# Editing a minibinder against a DUF4157 domain

An arginine stands on a loop of the target, a DUF4157 domain-containing protein from Armatimonadota, between an acidic stretch and a helix rich in aromatic side chains. The binder is a helical miniprotein of 67 residues. All structures here are computed, and every effect on binding is a prediction, with nothing measured.

Target sequence: MSWWCALSPDARLDEAITLIATVPGYEAVAAHLRRCTIRYVPTLEDRGQVTRFTGVILIGPEALYQGVVGLAETLVHEEYHTRQHPLLKTHSFWSGVFTRTDVMARYERPAYQAAADFLDSLARTHPEHAEEAQAEAELVRASYTSLYGLDP

Starting binder sequence: GLTEEQKQEILDENIEMMNNPDLRSDDENDAIMQSTLGAANRGDPDRALRLLERYKAMRAAILAAAQ

Computed backbone of the complex, before any changes:
């Protein structure tokens, strides 16, 4: 959409959080995101991250410049990580590097599930987004399976 | 893939970051290290080593600014 393409990073983030707030059952997620510190980091190679020691949500250009549905999905995913213990993430990285265990999959699985569940709900309640949200939900589930070799 | 020595270097750099408040509290520095660890987990050695180089450059800049 042309209006979406013209928005500043902060405006894109605001529009995505506003969309999340309109989905039944996600009002608290949106409210929490508005209390979070969220920063666009143009050099970030990942779609999103939560910093381990300051609790800041970082959004990269890949996530920011997708459509509003995809950005909302990324924010729901990262919001889940803000509620997980940061030592769990550090331990999951350590174990994953040495053993390729399912510990990193256990860290990521609920965040992928939260994002997919959000997209399912968005598709049910917003006909204007339904096709895109359904497609994105399939991609989220497929990405988890591709990365971790497990069903989410 | 990454050699065992390269994996250990990445993990040692992460520990050094965790032990230094200036390094661990810098959001972009933490982000690069997390991306480095993520690339190592996925078995992407070229990306992991490139990101480790970026991490080391940022680490050096942070430490120089703290003098």
């Amino acid at each position: 959409m042309s209006w979406w393409c013209a928005l500043s990073p902060d405006a894109r983030l605001d529009e995505a959080i506003t969309l999340i707030a309109t989905v039944p059952g996600y009002e608290a997620v949106a409210a929490h995101l508005r209390r979070c510190t969220i920063r666009y980091v143009p050099t970030l190679e990942d779609r999103g991250q939560v910093t381990r020691f300051t609790g800041v949500i970082l959004i990269g250009p890949e996530a920011l410049y997708q459509g509003v549905v995809g950005l909302a999905e990324t924010l729901v995913h990262e919001e889940y990580h803000t509620r997980q213990h940061p030592l769990l993430k550090t331990h999951s990285f350590w174990s994953g590097v040495f053993t390729r265990t399912d510990v990193m999959a256990r860290y990521e699985r609920p965040a992928y599930q939260a994002a997919a569940d959000f997209l399912d709900s968005l598709a049910r309640t917003h006909p204007e987004h339904a096709e895109e949200a359904q497609a994105e939900a399939e991609l989220v589930r497929a990405s988890y399976t591709s990365l971790y070799g497990l069903d989410p | 893939g990454l050699t065992e020595e390269q994996k250990q270097e990445i993990l040692d750099e992460n520990i050094e970051m965790m032990n230094n408040p200036d390094l661990r509290s810098d959001d972009e520095n933490d982000a690069i290290m997390q991306s480095t660890l993520g690339a190592a987990n996925r078995g992407d050695p070229d990306r992991a080593l490139r990101l480790l180089e970026r991490y080391k450059a940022m680490r050096a800049a942070i430490l120089a600014a703290a003098q």

That arginine is the target's R52. In the starting model, the binder's third helix runs past it, the first helix lies against the target's W94, V97 and F98, and the fourth offers arginines to the target's E45 and D46. Each variant is made from the current lead, initially this design, and compared with it.

## 1. Q34P

Q34P, in the binder's third helix, is predicted to destabilize the complex. The glutamine hydrogen-bonds to the target's K89 and V50 backbone and rests against R52, K89 and F93. The variant yields no reliable bound structure, so its contacts are unknown. Proline cannot make those hydrogen bonds and tends to kink helices, either of which could explain the loss. Q34 stays.

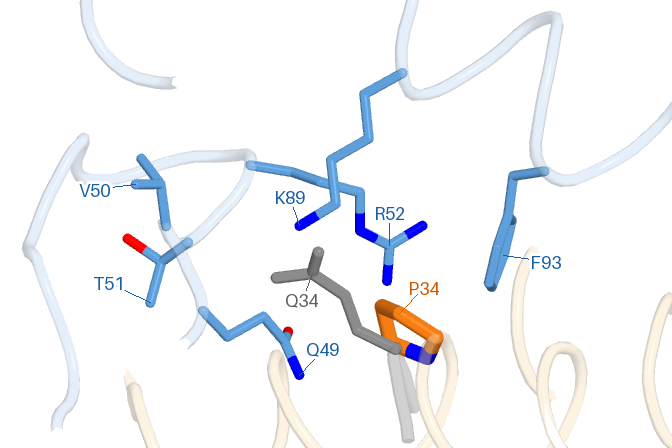
Q34P, with the old side chain in gray, the new one in orange, and target residues including V50, R52, K89 and F93 in blue. Here and below, any dashes link polar atoms that lie close in one sampled model; some don't hold up in repeat predictions, and the text doesn't count them.

## 2. D30E

With D30E, also in the third helix, the modelled interaction gets stronger. Aspartate already forms a salt bridge with the target's R52 and a hydrogen bond to its backbone. Glutamate keeps both and also touches T51. Its extra methylene probably lets the acid fit this loop more comfortably. Nearby, the binder's Q34 gains a hydrogen bond to the target's Q49, while the fourth helix loses some contact. This variant becomes the current lead.

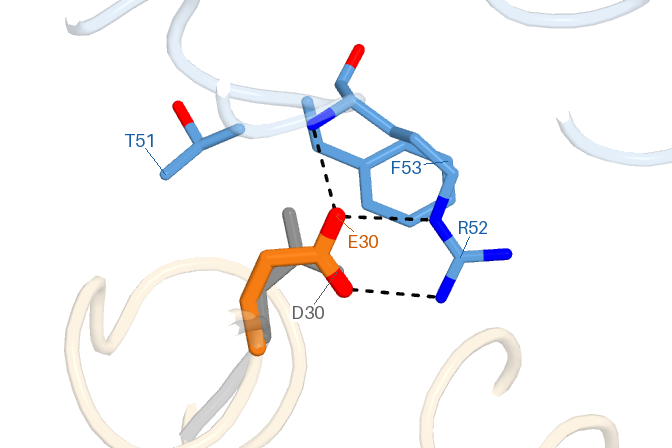
D30E beside the target's T51, R52 and F53.

## 3. L37V

L37V makes the modelled interaction much weaker. Leucine extends from the third helix to the target's F93, whereas the valine variant cannot be placed on the target with confidence. Valine is shorter and branches close to the backbone, so it may both fall short of the aromatic surface and sit less well in a helix. The current lead keeps L37.

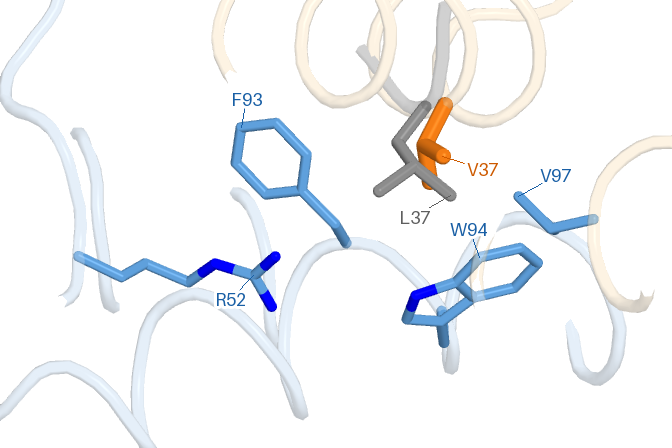
L37V with the target's R52, F93, W94 and V97.

## 4. M18V

M18V, in the first helix, leaves the predicted stability of the complex about the same. Methionine lies against the target's F53 and T90, and valine retains only F53. The longer reach appears to add little at this stage. The edit is not carried forward.

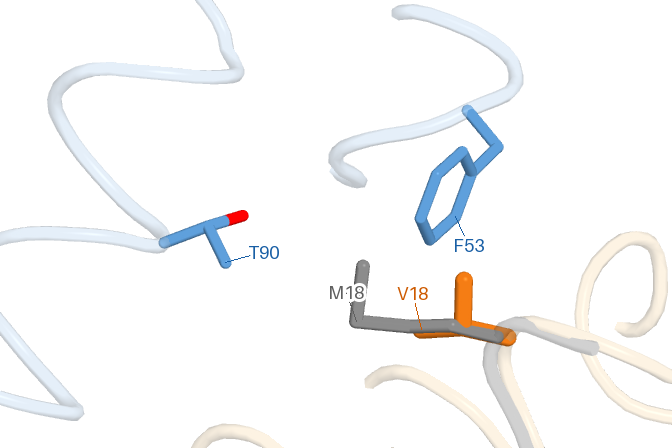
M18V near the target's F53 and T90.

## 5. I15R

I15R is predicted to stabilize the complex. Isoleucine, on the first helix, touches the target's W94, while arginine lies against H91 and hydrogen-bonds to it. The helix's other contacts rearrange, with the binder's K7 and I10 meeting the target's F98 and L11 leaving W94 and V97. A long, polar side chain may suit the histidine's surroundings, though the gain could also come from the resettled helix. R15 joins the current lead.

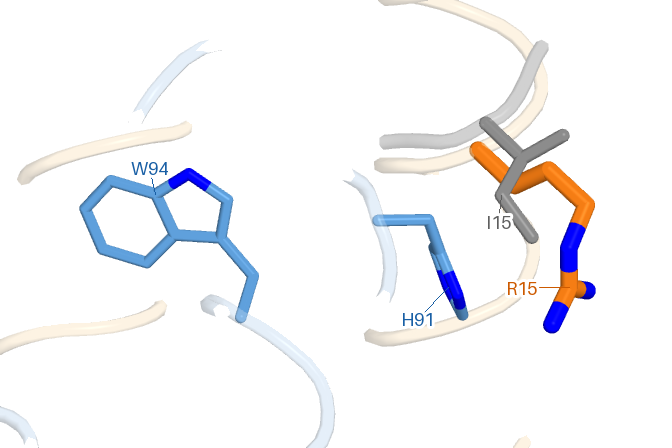
I15R next to the target's H91 and W94.

## 6. L11Y

The modelled interaction gets weaker with L11Y, one turn earlier in the same helix. Leucine rests on the target's F98, but tyrosine contacts W94 instead. The binder's K7 and I10 also lose F98, and R15 no longer lies against H91. The bulky ring seems to disturb how the whole helix sits, at a cost its new contact does not repay. Leucine is retained.

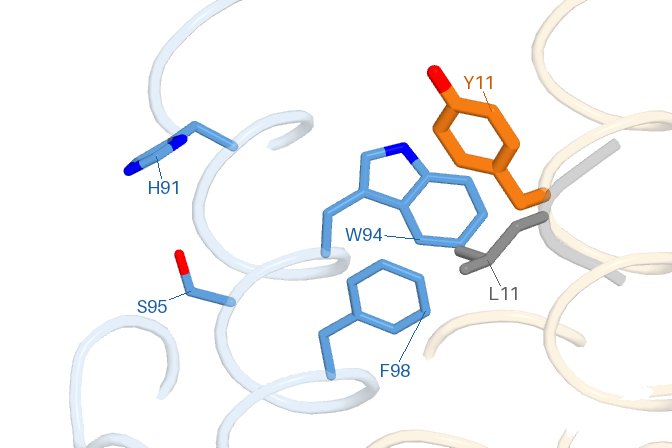
L11Y among the target's H91, W94, S95 and F98.

## 7. N41K

N41K, toward the end of the third helix, strengthens the modelled interaction. In the current lead, asparagine touches the target's V97 and M104 and hydrogen-bonds to the V97 backbone. Lysine preserves these contacts and also reaches the backbone of R100. Its hydrocarbon stem can lie along nonpolar residues while its amine donates to backbone carbonyls, a plausible source of the gain. The edit is adopted.

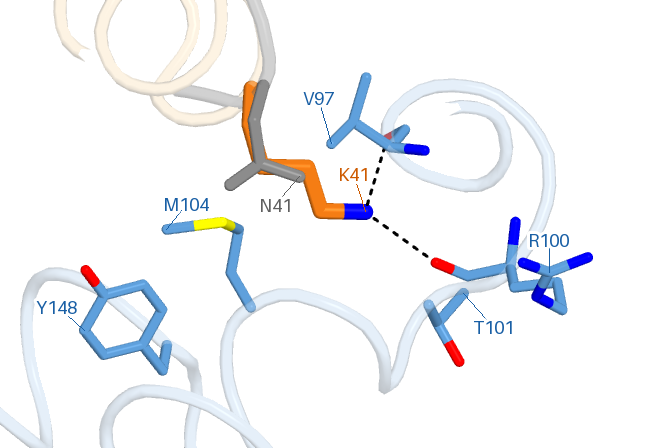
N41K with the target's V97, R100, T101 and M104.

## 8. N14D

Making N14D in the first helix is predicted to stabilize the complex. Asparagine hydrogen-bonds to the target's R52 and H91. Aspartate, almost identical in shape, forms a salt bridge with R52, keeps the bond to H91 and sits against that histidine. The binder's M18 also comes into contact with R52. The added charge is the likely benefit, since the target's arginine now has an acidic partner from each of two binder helices. D14 enters the current lead.

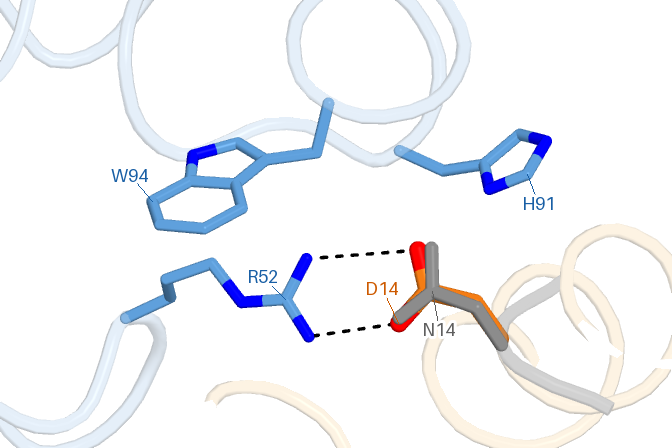
N14D beside the target's R52, H91 and W94.

## 9. R42G

R42G is predicted to destabilize the complex severely. This third-helix arginine makes a salt bridge with the target's D46 and leans on L147, and glycine holds no lasting contact. Farther away, the binder's D14 loses its hydrogen bond to H91. Removing the side chain gives up both charge pairing and packing, and glycine's flexibility may loosen the helix as well. R42 remains.

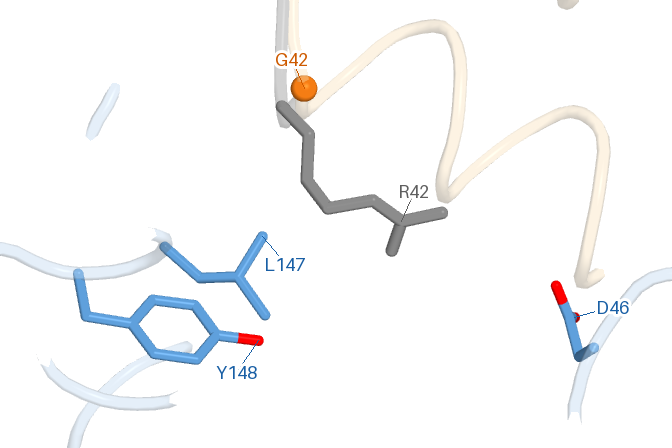
R42G near the target's D46, L147 and Y148.

## 10. Q8A

After Q8A, the modelled interaction is essentially unchanged. Neither glutamine nor alanine at this first-helix position makes a persistent contact with the target, which probably explains the indifference. The current lead keeps its glutamine.

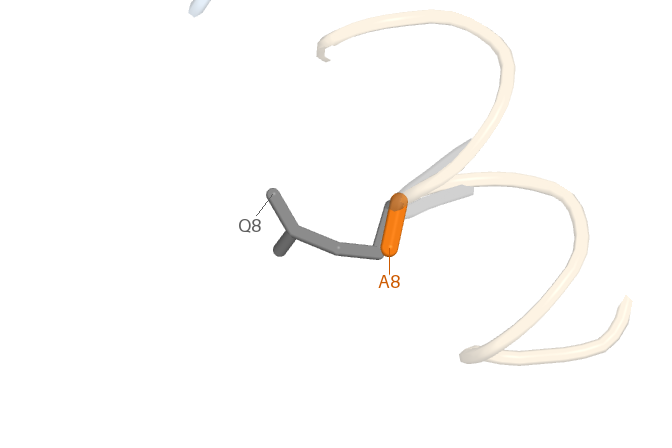
Q8A, with no target residue close enough to be drawn.

## 11. G38R

G38R, in the third helix, neither stabilizes nor destabilizes the predicted complex appreciably. Glycine has no consistent contact, whereas arginine touches the target's W94 and M104 and forms a salt bridge with E108. The binder's R42 also gains a hydrogen bond to the target's Y148. The contacts do not explain why these additions bring no benefit, although confining a flexible, charged side chain can carry an offsetting cost. The edit is set aside.

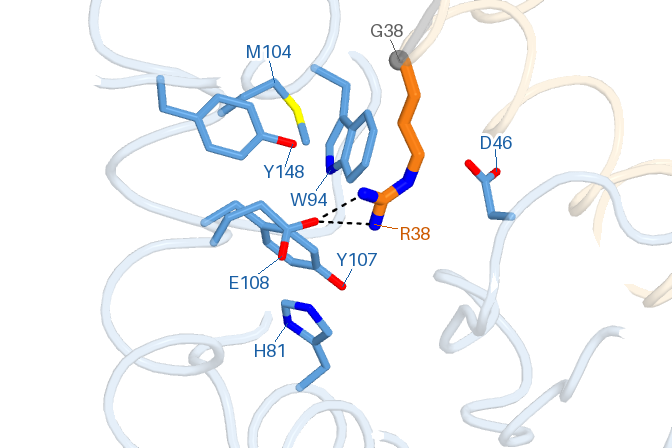
G38R with target residues including W94, M104, E108 and Y148.

## 12. I62V

The modelled interaction holds about level with I62V. The position is in the fourth helix, away from the target, and neither side chain keeps up any contact with it. Trimming a methyl group here appears immaterial to the interface, and I62 stays.

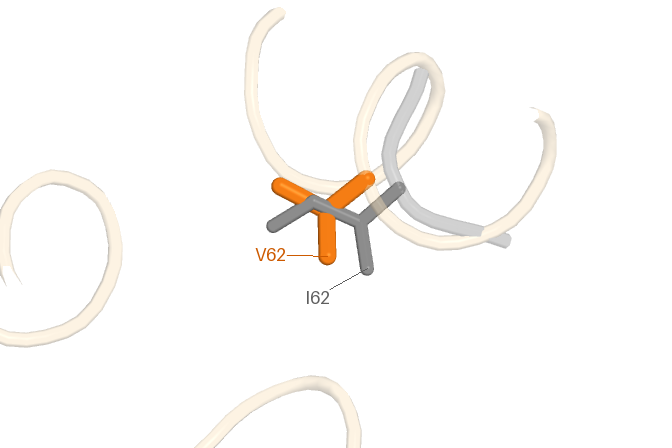
I62V, with no target residue within drawing range.

## 13. S25M

S25M, in the second helix, weakens the modelled interaction. Serine touches the target's F53, and methionine covers both F53 and T54. Elsewhere, however, the binder's L2 leaves the target's F98, L11 trades S95 for W94 and V97, and D14 loses its hydrogen bond to H91. The larger side chain may nudge the binder out of its preferred position. Serine is kept.

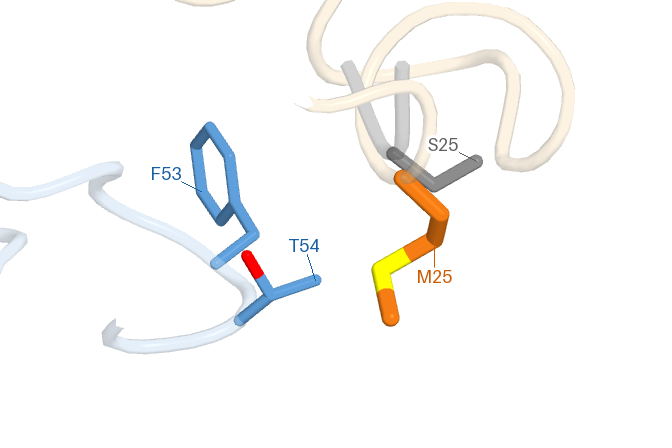
S25M against the target's F53 and T54.

## 14. E30R

With E30R, the modelled interaction gets far weaker. Arginine hydrogen-bonds to the target's T51 and T54 but gives up all of glutamate's contacts with R52, including the salt bridge. The binder's D27 loses the target's T54 and V56, and Q34 loses the V50 backbone. A positive charge beside R52 probably repels it and unsettles the neighbouring contacts. The current lead retains E30.

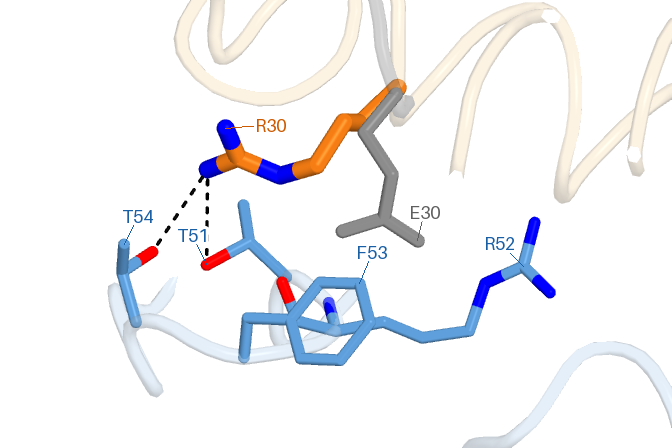
E30R alongside the target's T51, R52, F53 and T54.

## 15. R15E

R15E has little effect on the predicted stability of the complex. Like arginine, glutamate lies against the target's H91, and the hydrogen bond to that histidine persists because it comes from the binder's backbone. Since opposite charges fare alike, the earlier gain over isoleucine is unlikely to depend on positive charge. A flexible, polar side chain may be enough. R15 stays in place.

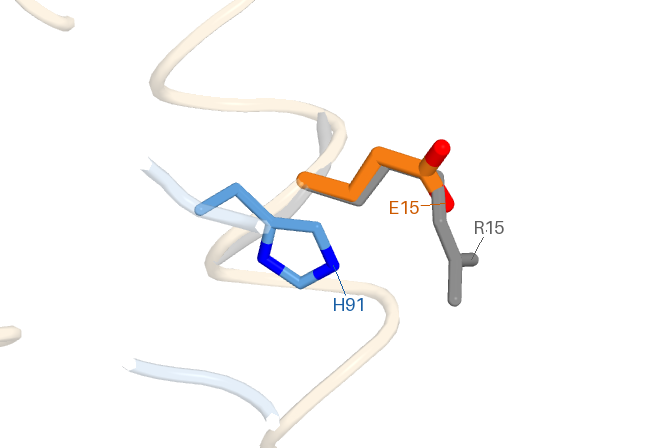
R15E next to the target's H91.

## 16. E30W

E30W is predicted to destabilize the complex by a wide margin. Tryptophan still touches the target's T51 and R52, but glutamate's salt bridge and its hydrogen bond to the R52 backbone are gone. The binder's M18 loses R52 and H91, and Q34 again loses the V50 backbone. Taken with the aspartate and arginine results, this suggests that the position needs an acid and that bulk is no substitute. The edit is dropped.

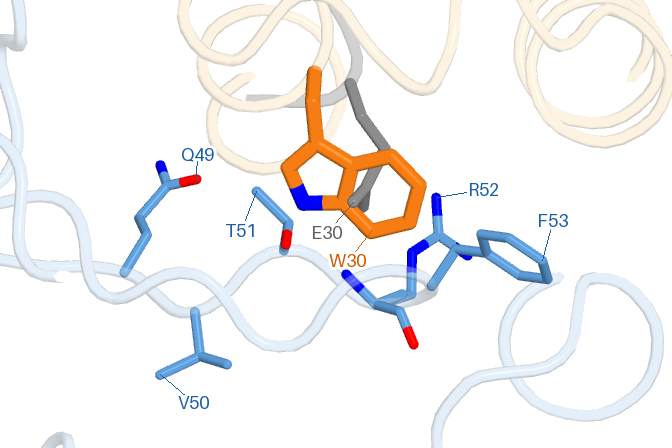
E30W with the target's Q49, V50, T51, R52 and F53.

## The resulting design

The best design overall carries D30E, I15R, N41K and N14D. Its modelled interaction is far stronger than that of the starting design, and its interface is predicted with confidence.

Final binder sequence: GLTEEQKQEILDEDREMMNNPDLRSDDENEAIMQSTLGAAKRGDPDRALRLLERYKAMRAAILAAAQ

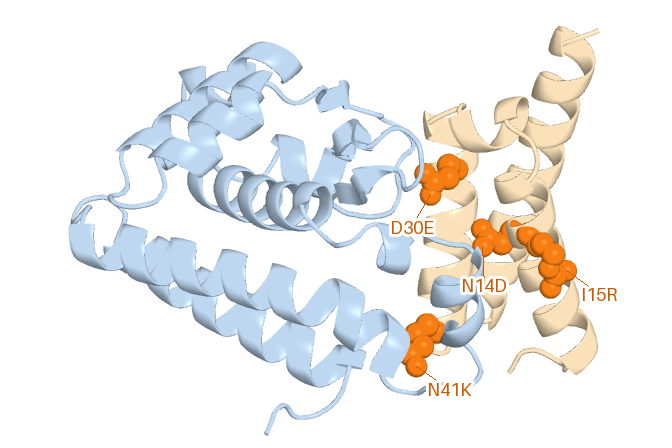
The whole final complex, with the target in pale blue, the binder in pale orange and the side chains that differ from the start as orange spheres.

## What this target wants

The predictions favor acids around the target's R52: glutamate at binder position 30 and aspartate at 14. Along the third helix, they favor glutamine over proline at 34, where it bonds to the target's V50 backbone, and leucine over valine at 37, where it meets W94 in the final model. Lysine at 41 reaches the target's R100 backbone, and arginine at 42 pairs with D46.

On the first helix, the models prefer leucine at 11, against the target's F98, and a long polar residue of either charge at 15, beside H91. Salt bridges from the binder's D27 and E28 to the target's R39, and from R47, R50 and R54 to E45, appear in both the starting and final models, but no variant tests them.

The predictions argue most strongly against arginine or tryptophan at binder position 30, valine at 37 and glycine at 42, and also against proline at 34, tyrosine at 11 and methionine at 25. The edits tried at 8, 18, 38 and 62 make little difference. Added contacts alone do not ensure a stronger modelled interaction, and the gains mostly come from refining polar contacts at positions that already face the target.